A glutamate in a helix, an acidic spot among hydrophobic neighbors, is the most distinctive residue of this site on holo-ACP synthase from Caldalkalibacillus. The binder is a nanobody. All structures and binding effects here are computed, and none has been measured.

Target: MIIGTGIDMIEINRIEYAVLNNKRFIERVLTSSEQEVYKQYPSSKRQVEFLAGRFAAKEACAKAFGTGIGKRMGFQDISVLADRNGKPQLTVSAHILRSLNVEDGDSVRCHVSISHSKELAIAQVIIEG

Starting nanobody: EVQLVESGGGLVEAGGSLRLSCVASGLTDSIFLMAWFRQVPGQEREFVSHINFIRDDPYYADSVKGRFTISRDNAKNAMYLQMNELKPDDTAVYYCAASVDYYSDATGPDDYDFWGQGTQVTVSS

Modelled complex:
């Protein structure tokens, strides 16, 4: 059963601007594991594209749960890391799911899809319960 | 540390306009979100509008939507609130606020880390 959906789109140049003008931006959006992936990209262009995709995915996730990014669900509560096939896998911290009353009958599964062009990153999240 | 200074308040007749300004100084490269709140004595601070620095996308309380416009000038570390079609119910002390965290739903005072001292807006009938 689908219990929530979210979509988000962000201009990649706005992410690039944020990186240049807010020195904590990367650390606030990305978990430490995601930051390690970020650092491994060979160019700033690829780094910004990765960051924009993760930003959009986390925004979409928070929309799907009905909270938006904020005190109830922040960027650090959401992890989007690729599996061995390169497919992004989205997870939300268990304590956040409990605080939102998403209980155990709740084999909650989060599905994410991320795409981008030269100018935009877009992500969709579907929550299945 | 961030310091916020508001200006532009005053007395205006109903139907008139005012433009509020908020200038930020200090460690401003950590700010992701700035907002306007207002307060009538004896009441809690009420959300008016915010603008985030990532999307540059304004958000408004329903009571002011269509009459107020928030904007910013990143080069001057300044935020503005253009208030048109003012009503006596808009009379309040207006506060500038800033957050070092990104929040898409930040309408509560507890979402903000830094506050100005406020500027009085009085709308006469």
């Amino acid at each position: 059963m689908i219990i929530g959906t979210g979509i988000d789109m962000i201009e990649i140049n706005r992410i690039e601007y944020a990186v240049l003008n807010n020195k904590r931006f990367i650390e606030r959006v990305l978990t430490s594991s995601e930051q390690e992936v970020y650092k491994q990209y060979p160019s700033s262009k690829r780094q910004v594209e990765f960051l924009a995709g993760r930003f959009a995915a986390k925004e979409a996730c928070a929309k799907a749960f009905g909270t938006g990014i904020g005190k109830r669900m922040g960027f650090q509560d959401i992890s989007v890391l690729a599996d061995r096939n390169g497919k992004p896998q989205l997870t939300v911290s268990a304590h956040i799911l409990r605080s939102l009353n998403v209980e155990d009958g709740d084999s909650v599964r989060c599905h994410v899809s991320i795409s981008h062009s030269k100018e935009l990153a877009i992500a969709q999240v579907i929550i299945e319960g | 540390e961030v310091q916020l200074v508001e200006s532009g308040g005053g007395l205006v007749e109903a139907g008139g306009s005012l433009r509020l300004s908020c200038v930020a100084s200090g460690l401003t490269d950590s700010i992701f979100l700035m907002a306007w709140f207002r307060q009538v004595p004896g009441q809690e601070r009420e959300f008016v509008s915010h603008i985030n620095f990532i999307r540059d996308d304004p958000y408004y309380a329903d009571s002011v939507k269509g009459r107020f416009t928030i904007s910013r000038d990143n080069a001057k570390n300044a935020m503005y609130l253009q208030m048109n079609e003012l009503k006596p119910d808009d009379t309040a002390v207006y506060y500038c606020a800033a957050s070092v965290d990104y929040y898409s739903d930040a309408t509560g005072p507890d979402d903000y880390d830094f506050w100005g001292q406020g500027t009085q807006v009085t709308v006469s009938s």

Numbering is sequential along each chain, not by an antibody scheme. Substitutions are always in the binder, and target residues are marked as such. The glutamate is target E59, which meets the binder's R55 in CDR2 and Y102 in CDR3, while CDR1 lies along target N22, K23, F25 and R28. Each mutant is compared with the baseline, the best design so far.

## Mutant 1

What do S30T in CDR1 and D101E and D110S in CDR3 do?

Result: The mutant is predicted to bind better, and all three substitutions enter the baseline. T30 hydrogen-bonds to and rests against target N22, which serine only grazed. E101 loses the aspartate's salt bridge to target R28, but D29 gains one there, leaving target K23. Position 110 keeps its backbone hydrogen bond to target K71. No substitution can be credited alone.

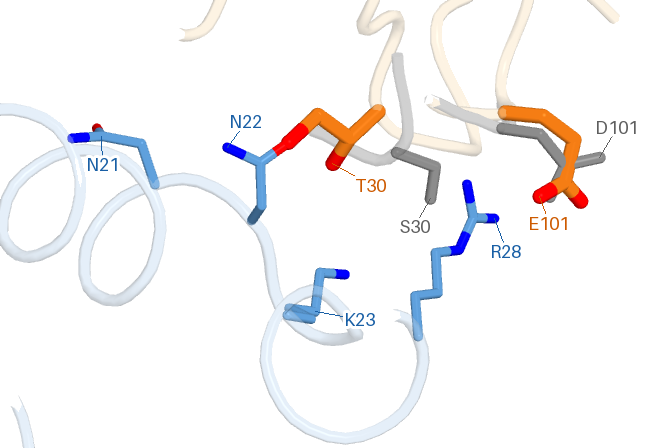
S30T and D101E near target N22, K23 and R28, with old side chains gray, new ones orange and target residues blue. Each close-up shows one of several predicted models, with close polar atoms joined by dashes; some don't hold up in repeat predictions, and the text doesn't count them.

## Mutant 2

How does the interface respond to F32W, I54V and Y103L?

Result: The modelled interface deteriorates. W32 keeps the phenylalanine's partners, and V54 adds target F55 to its contact with target F25. L103 retains target G70 but loses K71, perhaps because it lacks tyrosine's reach. D29 also loses its bridge to target R28.

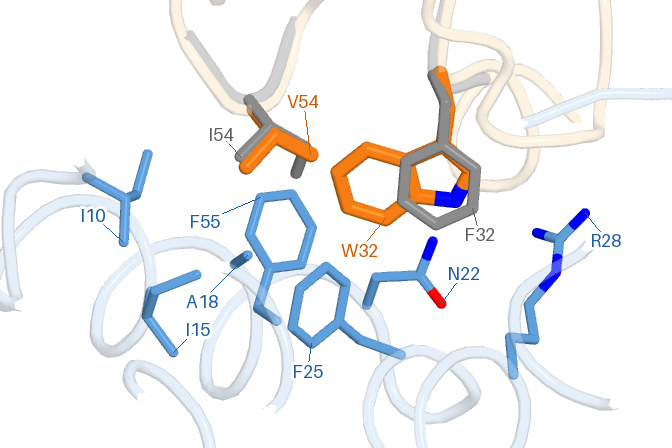
I54V and F32W beside target F25, R28 and F55.

## Mutant 3

What follows from D29H, T30S and R55T?

Result: Predicted binding is far worse, with no reliable placement of the binder. In the baseline, R55 forms salt bridges with target D8 and E59, hydrogen-bonds to the target M9 backbone and lies against target I10. Short, neutral threonine is unlikely to replace this, and H29 removes the acid that pairs with target R24 and R28.

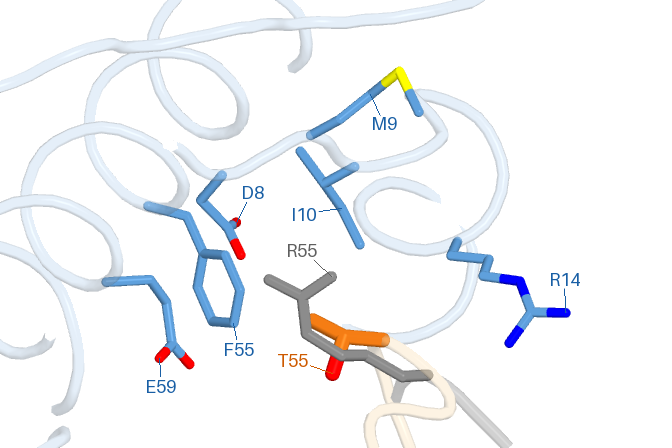
R55T near target D8, M9, I10 and E59.

## Mutant 4

And R55N with Y103T?

Result: This pair comes out far behind in the prediction, without a trustworthy pose. Asparagine offers the target's acids no positive charge, and threonine has little surface to lay over target G70 and K71.

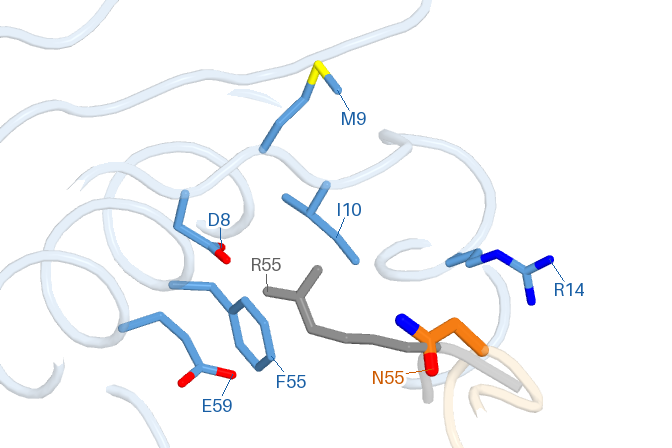
R55N, overlaid on the baseline pose, near target D8 and E59.

## Mutant 5

What happens with two tyrosines, D29Y and R55Y?

Result: The pair is expected to reduce affinity. Y55 hydrogen-bonds to target D8 and touches target I10, F55 and E59, but cannot form salt bridges. Y29 trades its bridges to target R24 and R28 for a glancing contact with target N21. New contacts from F32 and F53 apparently do not compensate.

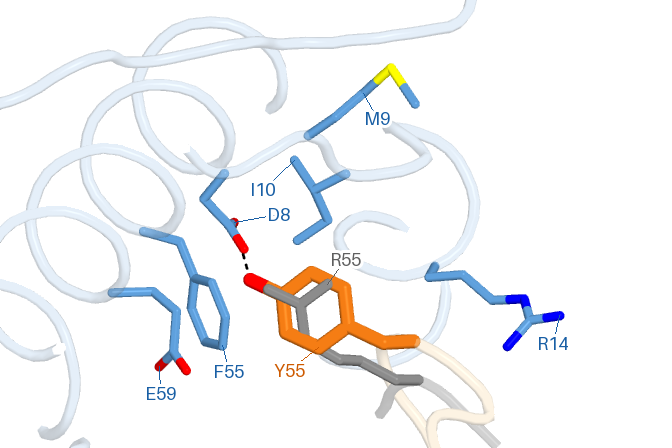
R55Y among target D8, I10, F55 and E59.

## Mutant 6

How do D29S, I54D and S110H fare?

Result: They are predicted to be strongly deleterious, and the pose becomes uncertain. I54 lies against target F25, a hydrophobic setting where aspartate would probably shed water without finding a partner. S29 also gives up the charge facing the target's arginines.

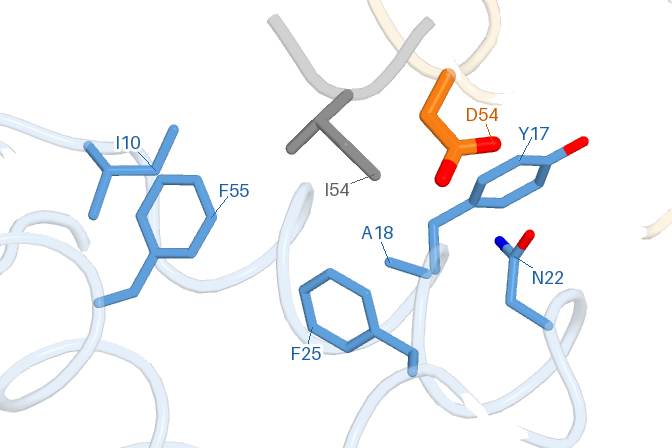
I54D, overlaid on the baseline pose, near target A18, F25 and F55.

## Mutant 7

What about D29E with S110Y?

Result: The pair is predicted to be about neutral, and the baseline stays. E29 preserves the salt bridges to target R24 and R28, suggesting that either acid serves. Position 110 binds target K71 through its backbone, which tyrosine does too.

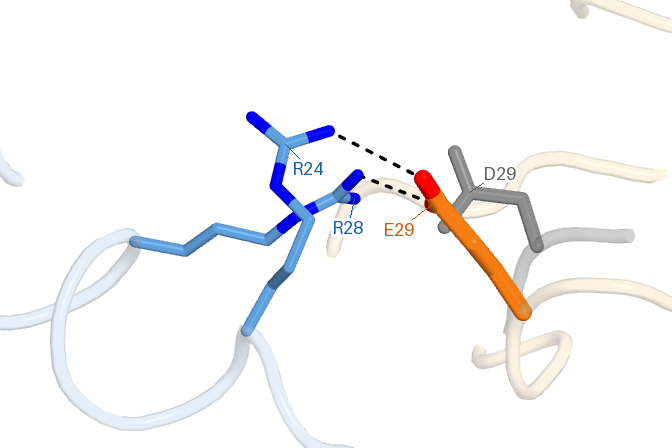
D29E beside target R24 and R28.

## Mutant 8

Where do D29Y, I54L and Y102M lead?

Result: The modelled interface deteriorates sharply. Y102 nestles among target F55, E59, I69 and F75 and hydrogen-bonds to E59. Methionine, with neither ring nor hydroxyl, touches only target F25 and F75. Y29 again forfeits the salt bridges, while L54 gains contacts with target R14 and F55.

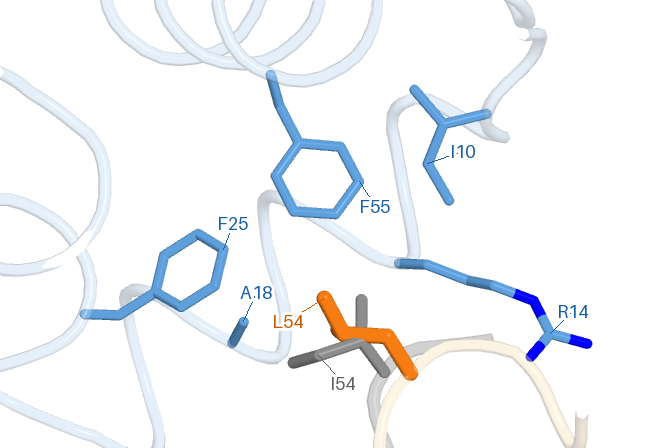
I54L near target R14, F25 and F55.

## Mutant 9

What is the effect of E101Y, S104M and S110Y in CDR3?

Result: The mutant is predicted to bind far worse and has no dependable pose. S104 hydrogen-bonds to target E59 and the target I69 backbone; methionine lacks the hydroxyl and may crowd the spot. Y110 was tolerated in mutant 7, so suspicion falls on the other two.

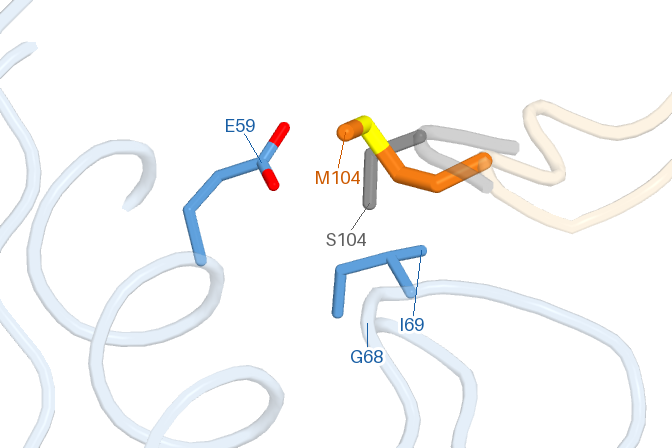
S104M near target E59, G68 and I69.

## Mutant 10

How does the baseline take D29S, T30M and Y102N?

Result: Expected affinity falls steeply, and the binder cannot be placed with confidence. Asparagine is probably too small and polar for the tyrosine's pocket. The CDR1 substitutions also remove the groups that bond to target N22, R24 and R28.

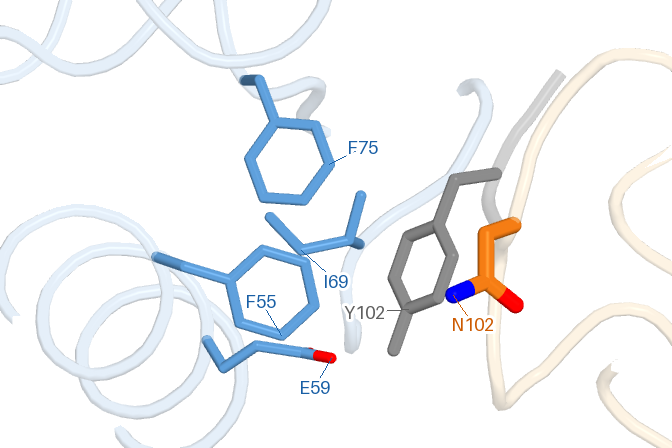
Y102N, overlaid on the baseline pose, among target F55, E59, I69 and F75.

## Mutant 11

What comes of R55H, D56L and E101D?

Result: The mutant finishes far behind in the prediction. H55 hydrogen-bonds to target D8 and touches target I10 and F55, but arginine's salt bridges and its bond to target M9 vanish, plausibly the main cost. L56 makes fuller contact with target R14, and position 101 still only brushes target R28.

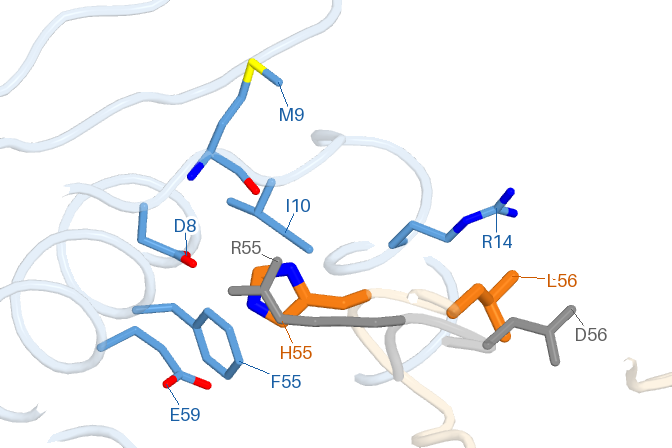
R55H and D56L near target D8, R14 and E59.

## Mutant 12

What do F32V, Y102G and S110R bring?

Result: Predicted binding is much worse, with no convincing pose. F32 spans target N22, F25 and R28, a surface valine is unlikely to cover, and glycine would leave the Y102 pocket empty. R110 also puts a positive charge near target K71.

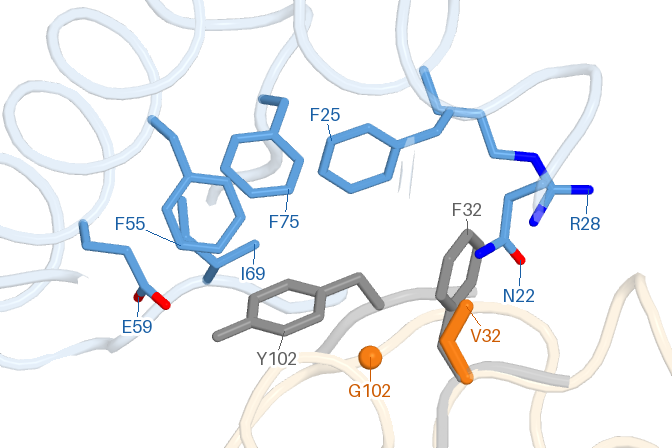
Y102G and F32V, overlaid on the baseline pose, near target F25, R28, F55 and E59.

## Mutant 13

How do the hydrophobic substitutions D29M and R55L compare?

Result: They are predicted to be highly deleterious, leaving the pose unresolved. Both original residues face opposite charges on the target, and neither replacement can form a salt bridge.

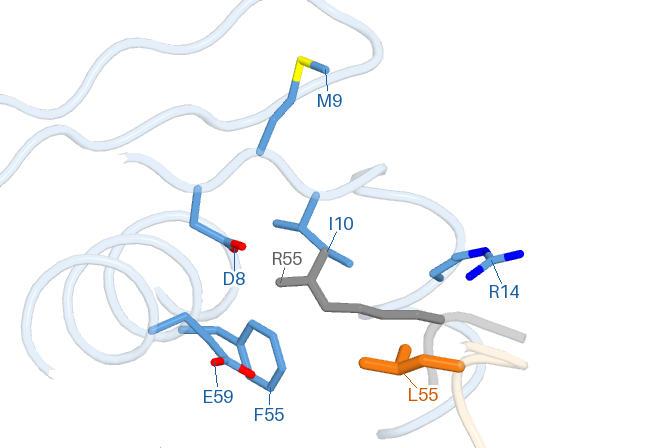
R55L near target D8, I10 and E59.

## Mutant 14

What if R55Y comes with T30S?

Result: This combination is expected to reduce affinity greatly. D29 is intact, so the lost arginine is the likelier cause, though T30S is not excluded. No reliable pose emerges, and the contacts do not explain why mutant 5, also carrying Y55, kept one.

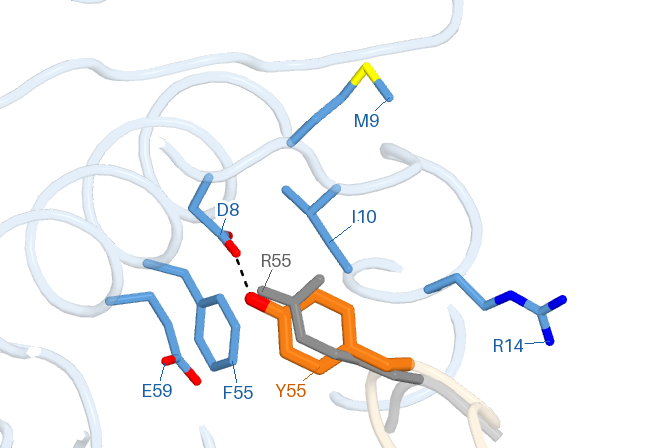
R55Y beside target D8, M9 and E59.

## Mutant 15

What happens when I54V is paired with S99A in CDR3?

Result: The modelled interface improves greatly, and both substitutions join the baseline. V54 touches target A18, F25 and F55, where isoleucine reached only F25. D29 shifts from target R28 to K23, forming a salt bridge and a backbone hydrogen bond. Position 99 has no steady target contact before or after, but might influence loop shape. Since V54 also appeared in mutant 2, valine alone cannot be credited.

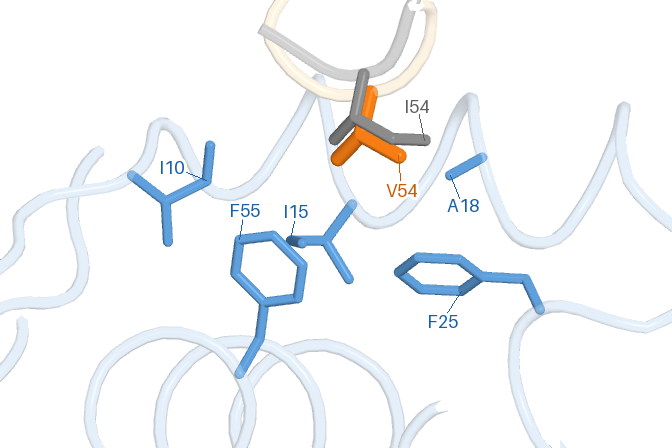
I54V among target A18, F25 and F55.

## Mutant 16

What do L27I, Y102N and Y103F do to this baseline?

Result: The mutant is predicted to bind far worse, without a credible pose. L27 only skims target K23, and F103 keeps an aromatic ring. That makes N102, which removes the ring from the pocket, the likeliest cause.

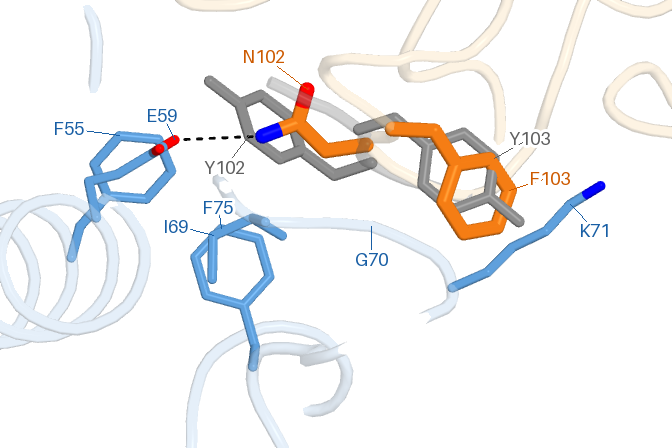
Y102N and Y103F near target F55, E59, G70 and K71.

## Mutant 17

And T30I, Y102R and Y103S?

Result: These come out well behind, with a large predicted loss and an uncertain pose. Arginine could in principle pair with target E59, but its charge may suit the pocket's hydrophobic walls poorly. S103 drops the ring over target G70 and K71, and I30 alters a residue now lying against target K23 and R24.

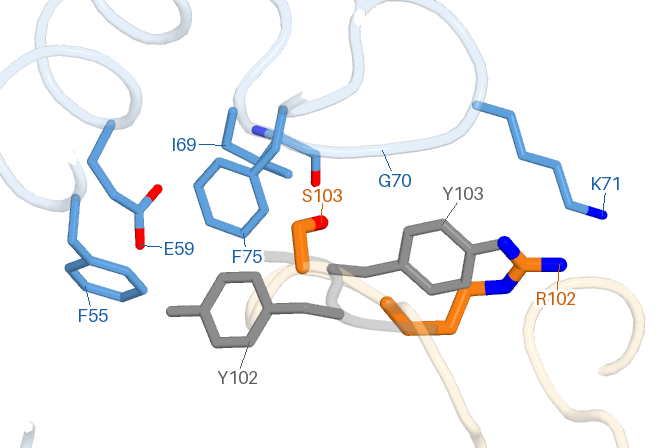
Y102R and Y103S, overlaid on the baseline pose, near target E59, I69, K71 and F75.

## Mutant 18

What do D57S and P58T in CDR2 and D105E in CDR3 change?

Result: The set is expected to enhance affinity and is carried forward. None of these positions touches the target steadily before or after, so the contacts do not explain the gain.

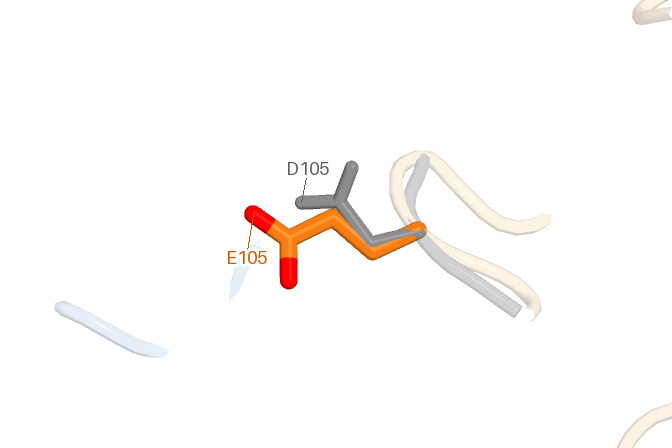
D105E, with no target residue close enough to be drawn.

## What the predictions favor

Mutant 18 is the best design, predicted to bind far better than the start, with a confidently modelled interface. It carries S30T, I54V, D57S, P58T, S99A, D101E, D105E and D110S.

Final nanobody: EVQLVESGGGLVEAGGSLRLSCVASGLTDTIFLMAWFRQVPGQEREFVSHINFVRDSTYYADSVKGRFTISRDNAKNAMYLQMNELKPDDTAVYYCAAAVEYYSEATGPSDYDFWGQGTQVTVSS

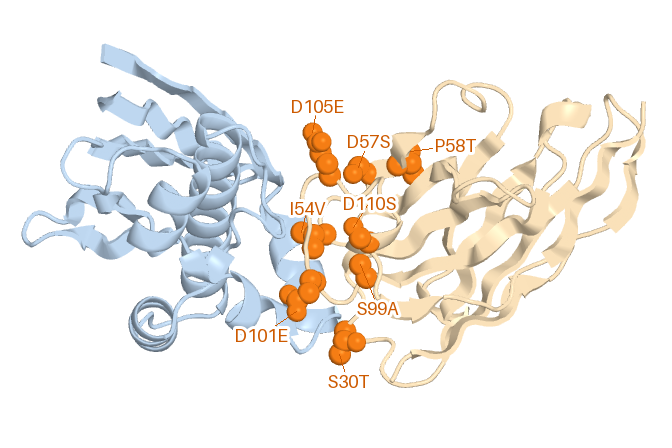
The final complex, with the target pale blue, the binder pale orange and side chains that differ from the start as orange spheres.

The predictions favor arginine at binder position 55, pairing with target D8 and E59, and tyrosine at 102, filling the hydrophobic pocket while bonding to E59. Every mutant replacing either falls behind, though always with other substitutions present. Serine at 104 adds hydrogen bonds to target E59 and I69.

Around this core, they favor a compact hydrophobic residue at 54, phenylalanine at 32 against target F25, and tyrosine at 103 over target G70 and K71. The target's basic patch of K23, R24 and R28 suits acids at 29 and 101, with threonine at 30 alongside. Position 110 binds through its backbone and appears more permissive. The modelled outcomes argue against removing the charges at 29 and 55, shrinking the aromatic residues, placing an acid at 54 or adding bulk at 104.